Mutating a minibinder against phosphoribosylglycinamide formyltransferase

The target, phosphoribosylglycinamide formyltransferase from Spirochaetota: MANIAVLASGSGTNFQKIGEFFQGHKKHKVKLMLCDRKAAGVFSRAINLGIPAIYIPYFGRDKSEVESDITQELEKNHIDLVVLAGFMRILSEDFVNRWHGKVVNIHPSLLPRHPGAHGILDSWSSNDGELGISIHWVDQGMDTGSIIRQKAFTRTPGMSLKDTEQKIHALEYEVYPQVILELCDTFDKKDRK

The starting binder, 63 residues long: QEKKIKDEGDRQLLIKMGEELIGPNANPESSEEDLRIYRTMKRLAKKHDVSLAYVAQEYLKSR

Backbone model:
Amino acid sequence: MANIAVLASGSGTNFQKIGEFFQGHKKHKVKLMLCDRKAAGVFSRAINLGIPAIYIPYFGRDKSEVESDITQELEKNHIDLVVLAGFMRILSEDFVNRWHGKVVNIHPSLLPRHPGAHGILDSWSSNDGELGISIHWVDQGMDTGSIIRQKAFTRTPGMSLKDTEQKIHALEYEVYPQVILELCDTFDKKDRK
Amino acid sequence: QEKKIKDEGDRQLLIKMGEELIGPNANPESSEEDLRIYRTMKRLAKKHDVSLAYVAQEYLKSR
């Protein structure tokens, strides 16, 4: 039985799909959503799904203080897996080391291609024949770490940026909850702390 | 089984502060006041042994 926390910064569409996927699940639970942006759309999604949601302010303080607060909430809720889903802050090496092997991210490109904040735009702007998503461990900073799963689709000539975004999001919604489930099943074999 | 905050003033303040940060009408722009509000919410939640999330979330859900 694994406890999941989701970190998000925006509308929370991946959070929504993850929350729906685990709703009523017998073994694993989305216990907590943390968000760094006031009034972000993800808060109403968490409320509607009955998932506890906490605003974590970054403004006006050191990252280490923020990450200490995040760690306290994760520990209080006995979190086994930290899921980044549209979370826009870069986690420090200290945080990543403390939560080693427990932080997963999804990136909207076929890493190592097109890392960084503009993965969809950069992918669409390229000459790549395949576009897609990458799910990976966060063990050295954002967009770096061991690849867990990639899913690709073949580029259609003349695809708009909007069409590309829609296809990328559809892959995210299909794949990310399933990968999270697989990772959570792995934690059932281990001692929890 | 939600824990109860017996001090009505503290309960109302905690709920109002939660609305100010996560509610549908909250100002999306960050300010120094946000950190003060957040720290006050943490102190009150700890004082009453309640989850920081549940009091404001339950109020907003019941609207």
């Amino acid at each position: 039985m694994a406890n999941i926390a989701v970190l998000a910064s925006g509308s929370g569409t991946n959070f929504q799909k993850i929350g729906e996927f685990f709703q009523g699940h017998k073994k694993h639970k989305v216990k907590l959503m943390l968000c760094d942006r006031k009034a972000a759309g993800v808060f109403s999604r968490a409320i509607n799904l009955g998932i506890p949601a906490i605003y974590i302010p970054y403004f006006g303080r050191d990252k280490s203080e923020v990450e200490s607060d995040i760690t306290q909430e994760l520990e209080k809720n006995h979190i086994d897996l930290v899921v980044l889903a549209g979370f826009m802050r870069i986690l420090s090496e200290d945080f990543v080391n403390r939560w080693h092997g427990k932080v997963v991210n999804i990136h909207p490109s076929l890493l190592p291609r097109h890392p960084g904040a503009h993965g969809i735009l950069d992918s669409w702007s390229s000459n790549d024949g395949e576009l897609g998503i990458s799910i990976h461990w966060v063990d050295q900073g954002m967009d770096t770490g061991s690849i867990i799963r990639q899913k690709a689709f073949t580029r259609t000539p003349g695809m708009s940026l909007k069409d590309t975004e829609q296809k990328i999001h559809a892959l995210e919604y299909e794949v990310y909850p399933q990968v999270i489930l697989e990772l959570c099943d792995t934690f059932d074999k281990k001692d929890r702390k | 089984q939600e824990k109860k905050i017996k001090d009505e003033g503290d309960r109302q303040l905690l709920i109002k502060m939660g609305e100010e940060l996560i509610g549908p009408n909250a100002n999306p722009e960050s300010s120094e006041e946000d950190l003060r509000i957040y720290r006050t919410m943490k102190r009150l939640a700890k004082k009453h042994d309640v989850s920081l999330a549940y009091v404001a979330q339950e109020y907003l859900k019941s609207r």

The target site combines hydrophobic residues (F43, I47, P52, I54, Y55, P57, F59), basic ones (K38, R61, K76) and an acidic helix face (E65, D69, E73). The binder meets it with three helices and their loops. All structures and binding outcomes here are predictions, with no affinity measurements behind them. Mutations always refer to the binder, and each mutant is made from, and compared with, the best design so far.

What does S30→F do in the binder's first loop?

Prediction: Binding is far weaker. Serine lies against target F59, and although phenylalanine could in principle stack there, the mutant has no reliable pose. The ring may be too bulky for this loop.

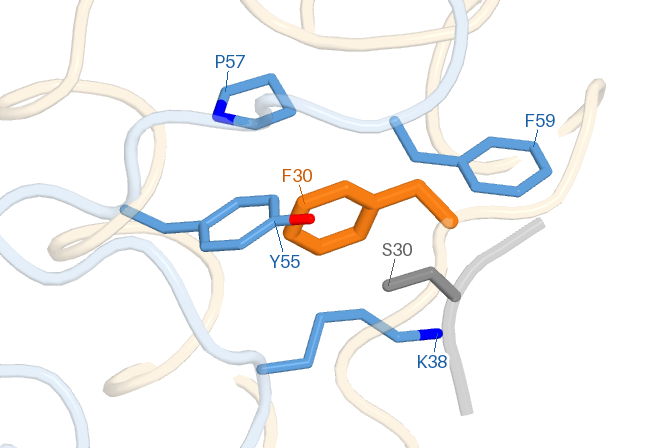
S30→F near target K38, Y55, P57 and F59, with the old side chain gray, the new one orange and target residues blue. Here and below, any dashes link polar atoms that lie close in one sampled model; the text follows the consensus of the predictions, so the two can differ.

How does A26→L fare in the same loop?

Prediction: It ranks far worse. Alanine only grazes target A39, and with leucine the model cannot place the binder with confidence. There may be little room here.

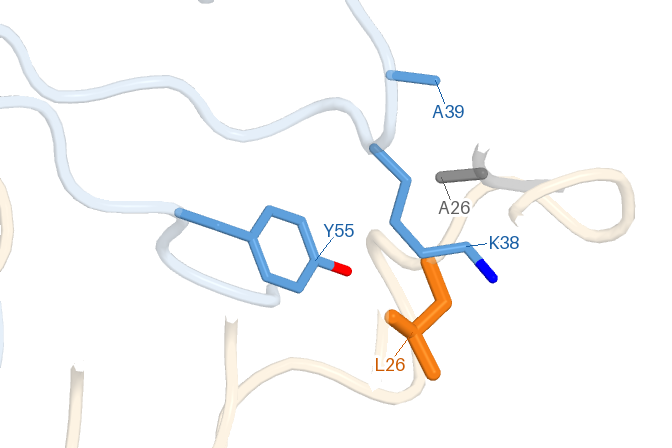
A26→L near target K38, A39 and Y55.

What about R39→M + L52→I + A53→M, in helices 2 and 3?

Prediction: The modelled interaction gets weaker. M39 trades arginine's salt bridge with target E65 for packing against target R61. I52 keeps target I54 and adds E73, while M53 reaches beyond target P52 and I54 to L32, E73 and N77. Binder L21 and E29 lose contacts with target K38. The lost charge pair may outweigh the added packing, but no mutation is isolated.

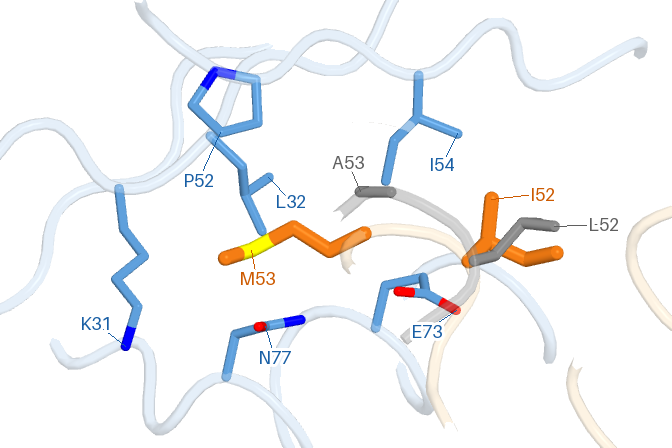
L52→I + A53→M near target L32, P52, I54, E73 and N77.

What happens with Y38→E in helix 2?

Prediction: This is a far poorer predicted binder, with no dependable pose. Tyrosine rests on target I56, P57 and D69 and hydrogen-bonds to D69. Glutamate removes the ring and probably brings negative charge near that aspartate.

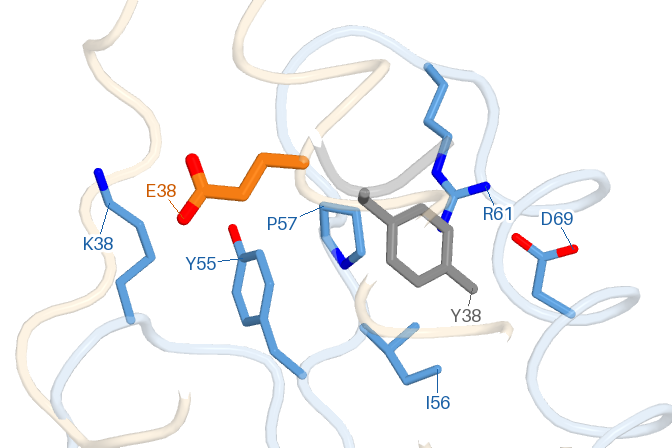
Y38→E near target I56, P57, R61 and D69.

Where does A56→G, in helix 3, leave the design?

Prediction: It comes out ahead. Alanine has no consistent target contact, and glycine merely brushes target P52. Elsewhere, binder P28 meets target A39, binder S30 hydrogen-bonds to target Y55 and binder K42 packs against target D69, while binder L21 and E29 lose contacts around target K38. Removing the methyl group may let the binder settle differently. A56→G is carried forward.

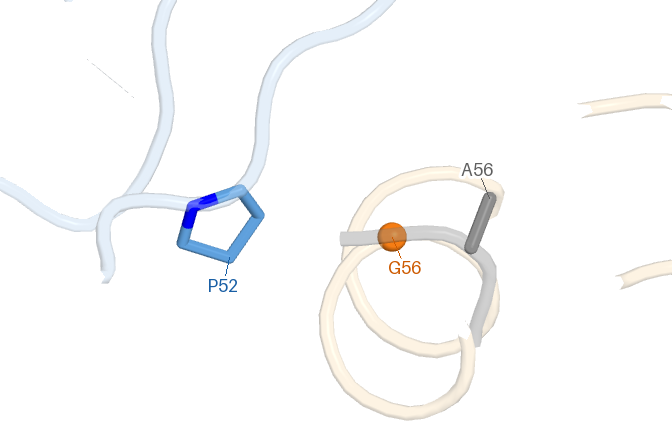
A56→G beside target P52.

How does the first loop respond to N27→D?

Prediction: The modelled interaction gets much weaker. Both residues make a backbone hydrogen bond with target K38, so the acid gains no salt bridge. Binder S51 gains a hydrogen bond to target N77, but binder P28 leaves target A39 and binder Y38 loses packing on target I56 and D69. Asparagine may help hold the loop, and thus the pose, in shape.

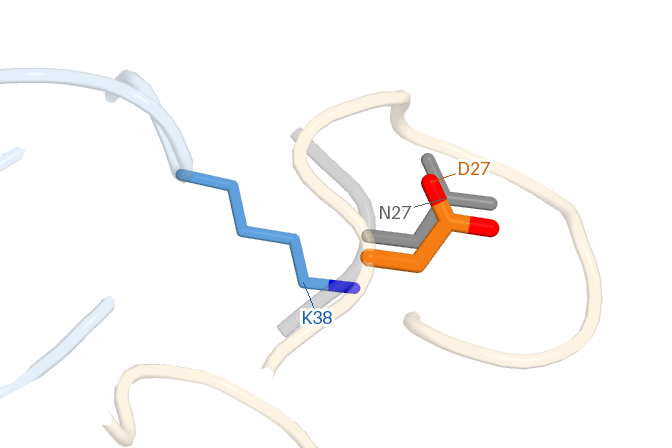
N27→D beside target K38.

What is the effect of S51→H, in the loop before helix 3?

Prediction: The mutant falls far behind. Histidine touches target K76 just as serine does. The differences lie elsewhere: binder L21 and E29 regain their earlier contacts, while binder P28, S30 and L35 lose theirs with target A39, Y55 and P57, respectively. The larger side chain may shift how the binder sits.

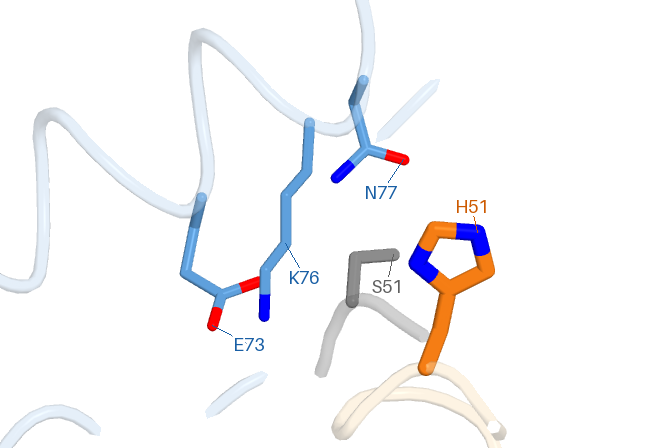
S51→H near target E73, K76 and N77.

What does A26→S change?

Prediction: Binding is about the same, and alanine stays. Either residue makes only glancing contact with target K38. Taken with the leucine mutant, this suggests that size matters more here than polarity.

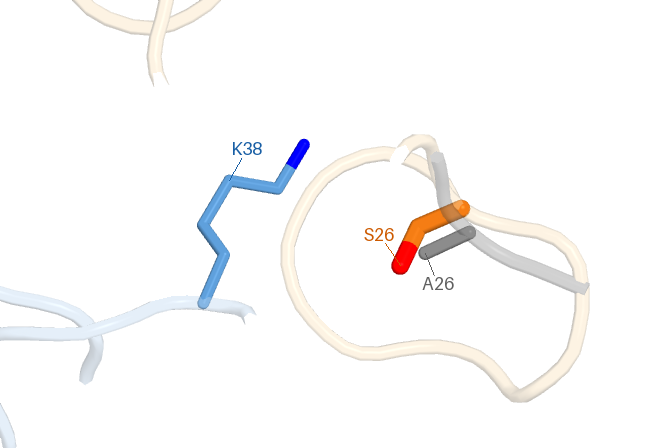
A26→S beside target K38.

How does P28→K + E29→D + K42→R compare?

Prediction: It is a poorer predicted binder. K28 still touches target A39, and D29 still just skims target K38. In helix 2, R42 keeps lysine's salt bridge to target D69 and adds another to E73, plus a hydrogen bond to Q72. However, binder S30, L35 and A53 lose contacts with target Y55, P57 and L32, respectively. Losing proline may loosen the loop, though the mutations' effects cannot be separated.

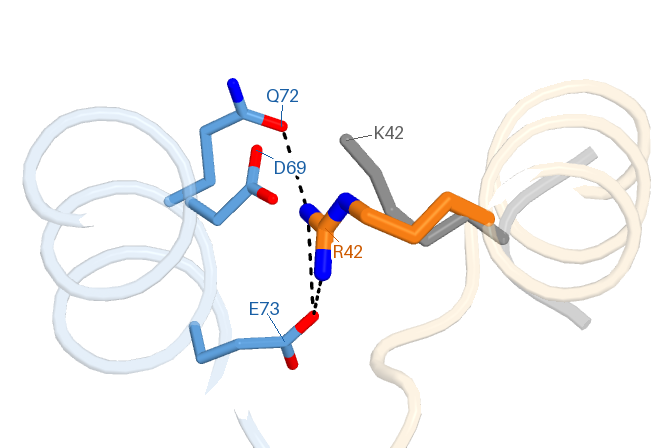
K42→R near target D69, Q72 and E73.

And Y38→N?

Prediction: Binding is weaker. Asparagine keeps target P57 but loses I56 and D69, and the salt bridge from binder R39 to target E65 disappears. Since a neutral replacement also costs something, tyrosine's ring and reach probably matter, with glutamate's charge an added penalty.

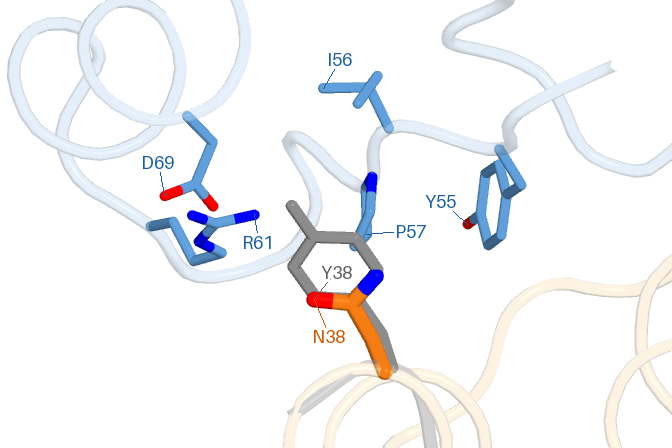
Y38→N near target I56, P57, R61 and D69.

What follows from E29→K, a charge reversal in the first loop?

Prediction: The modelled interaction gets stronger. Both residues have only marginal contact with target K38, so the contacts do not explain the gain. An effect on the binder's own loop is possible. E29→K joins A56→G.

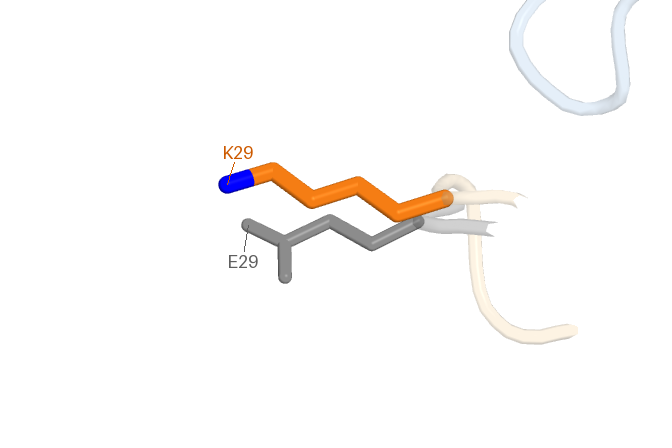
E29→K, with no target residue close enough to be drawn.

How does S30→P fare next door?

Prediction: It ranks far worse. Proline keeps the contact with target F59 but loses serine's hydrogen bond to target Y55. That loss, or proline's restricted backbone, may be costly in this sequence.

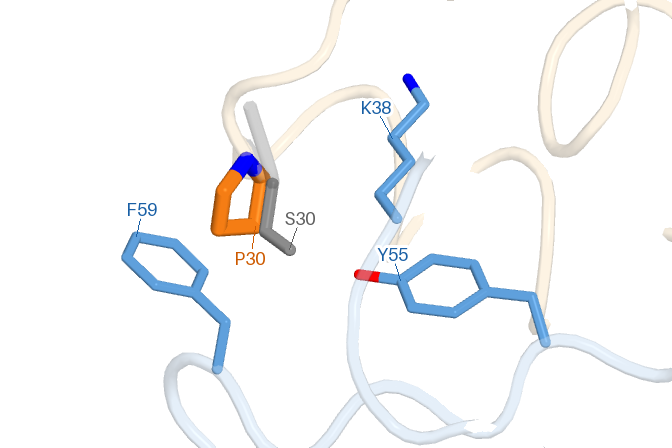
S30→P near target K38, Y55 and F59.

What about G18→N + S30→P + A45→I?

Prediction: This is a better predicted binder. N18 in helix 1 and I45 in helix 2 lightly touch target A53 and E73, respectively, where the old residues had no lasting contact. P30 again lacks the bond to target Y55, but now lies against both K38 and F59. Binder Y38 gains target R61, while binder L35 and K42 lose packing on target P57 and D69.

Because proline alone ranks far worse, one or both of the other mutations must reverse its predicted effect, perhaps by steadying the helices; we cannot tell which. The serine hydrogen bond is evidently dispensable in this setting. All three mutations are carried forward.

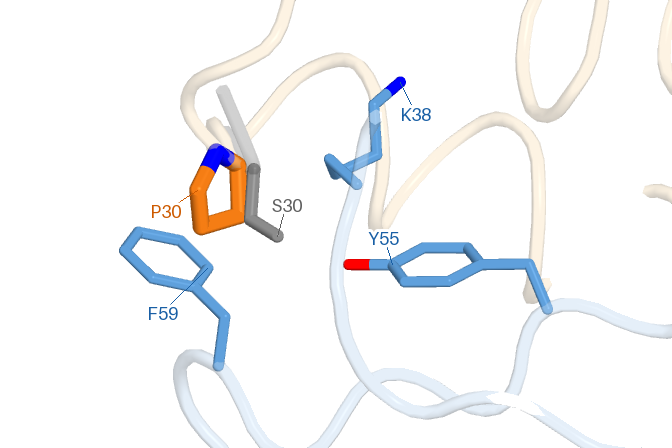
S30→P, as part of the triple mutant, near target K38, Y55 and F59.

What does S51→T do?

Prediction: The ranking is essentially unchanged, and serine stays. In the best design so far, serine touches target K76 and hydrogen-bonds to N77. Threonine keeps only the K76 contact, so that hydrogen bond seems to contribute little.

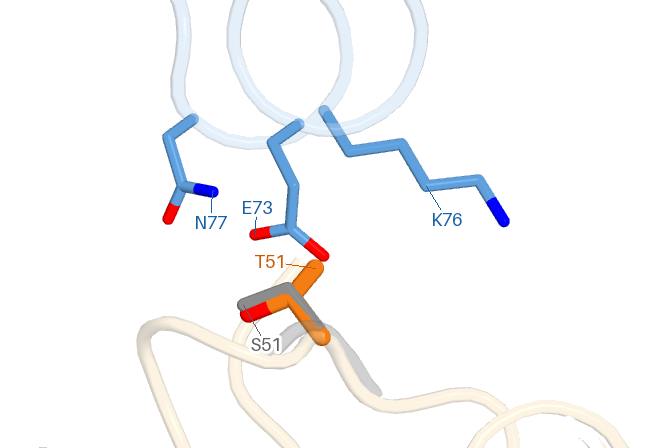
S51→T near target E73, K76 and N77.

And S51→P?

Prediction: It comes out behind. Proline also keeps target K76 and loses N77, but in addition binder K42 loses its hydrogen bond to target Q72 and binder A53 leaves target L32. Given threonine's result, a likelier cause than the missing N77 bond is that proline alters the start of helix 3.

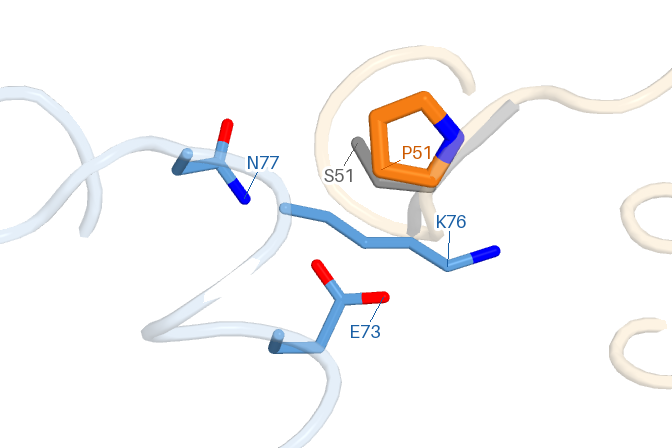
S51→P near target E73, K76 and N77.

The best design overall carries G18→N + E29→K + S30→P + A45→I + A56→G. It ranks far better than the start, and its interface is predicted with confidence.

Its sequence: QEKKIKDEGDRQLLIKMNEELIGPNANPKPSEEDLRIYRTMKRLIKKHDVSLAYVGQEYLKSR

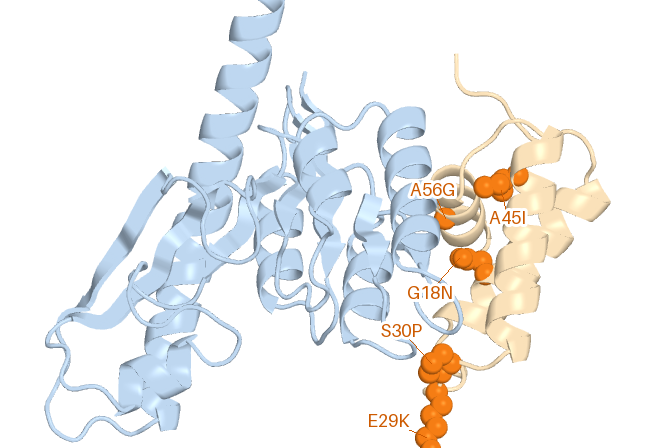
The whole final complex, with the target pale blue, the binder pale orange and side chains that differ from the start as orange spheres.

So what does this target want from a binder? On helix 2, the predictions favor tyrosine at 38, lying against target P57 and R61 and hydrogen-bonding to D69, with basic R39 and K42 pairing with target E65 and D69. Acidic binder D34 and D49 meet target K38 and K76. Hydrophobic side chains cover the remaining patches: binder L21 and I22 lie around target F43 and Y55, L52 on target I54, and Y59 and L60 around target I47. Most of these were never varied alone, so their roles are inferred from the modelled contacts.

In the binder's loops, the predictions favor a small residue at 26, asparagine at 27, lysine over glutamate at 29, and serine or threonine at 51. They also favor glycine over alanine at 56 in helix 3, and proline at 30 when accompanied by N18 + I45. They weigh against bulky residues at 26, 30 or 51, aspartate at 27, proline at 51 or on its own at 30, and replacing Y38 with a shorter polar or acidic side chain.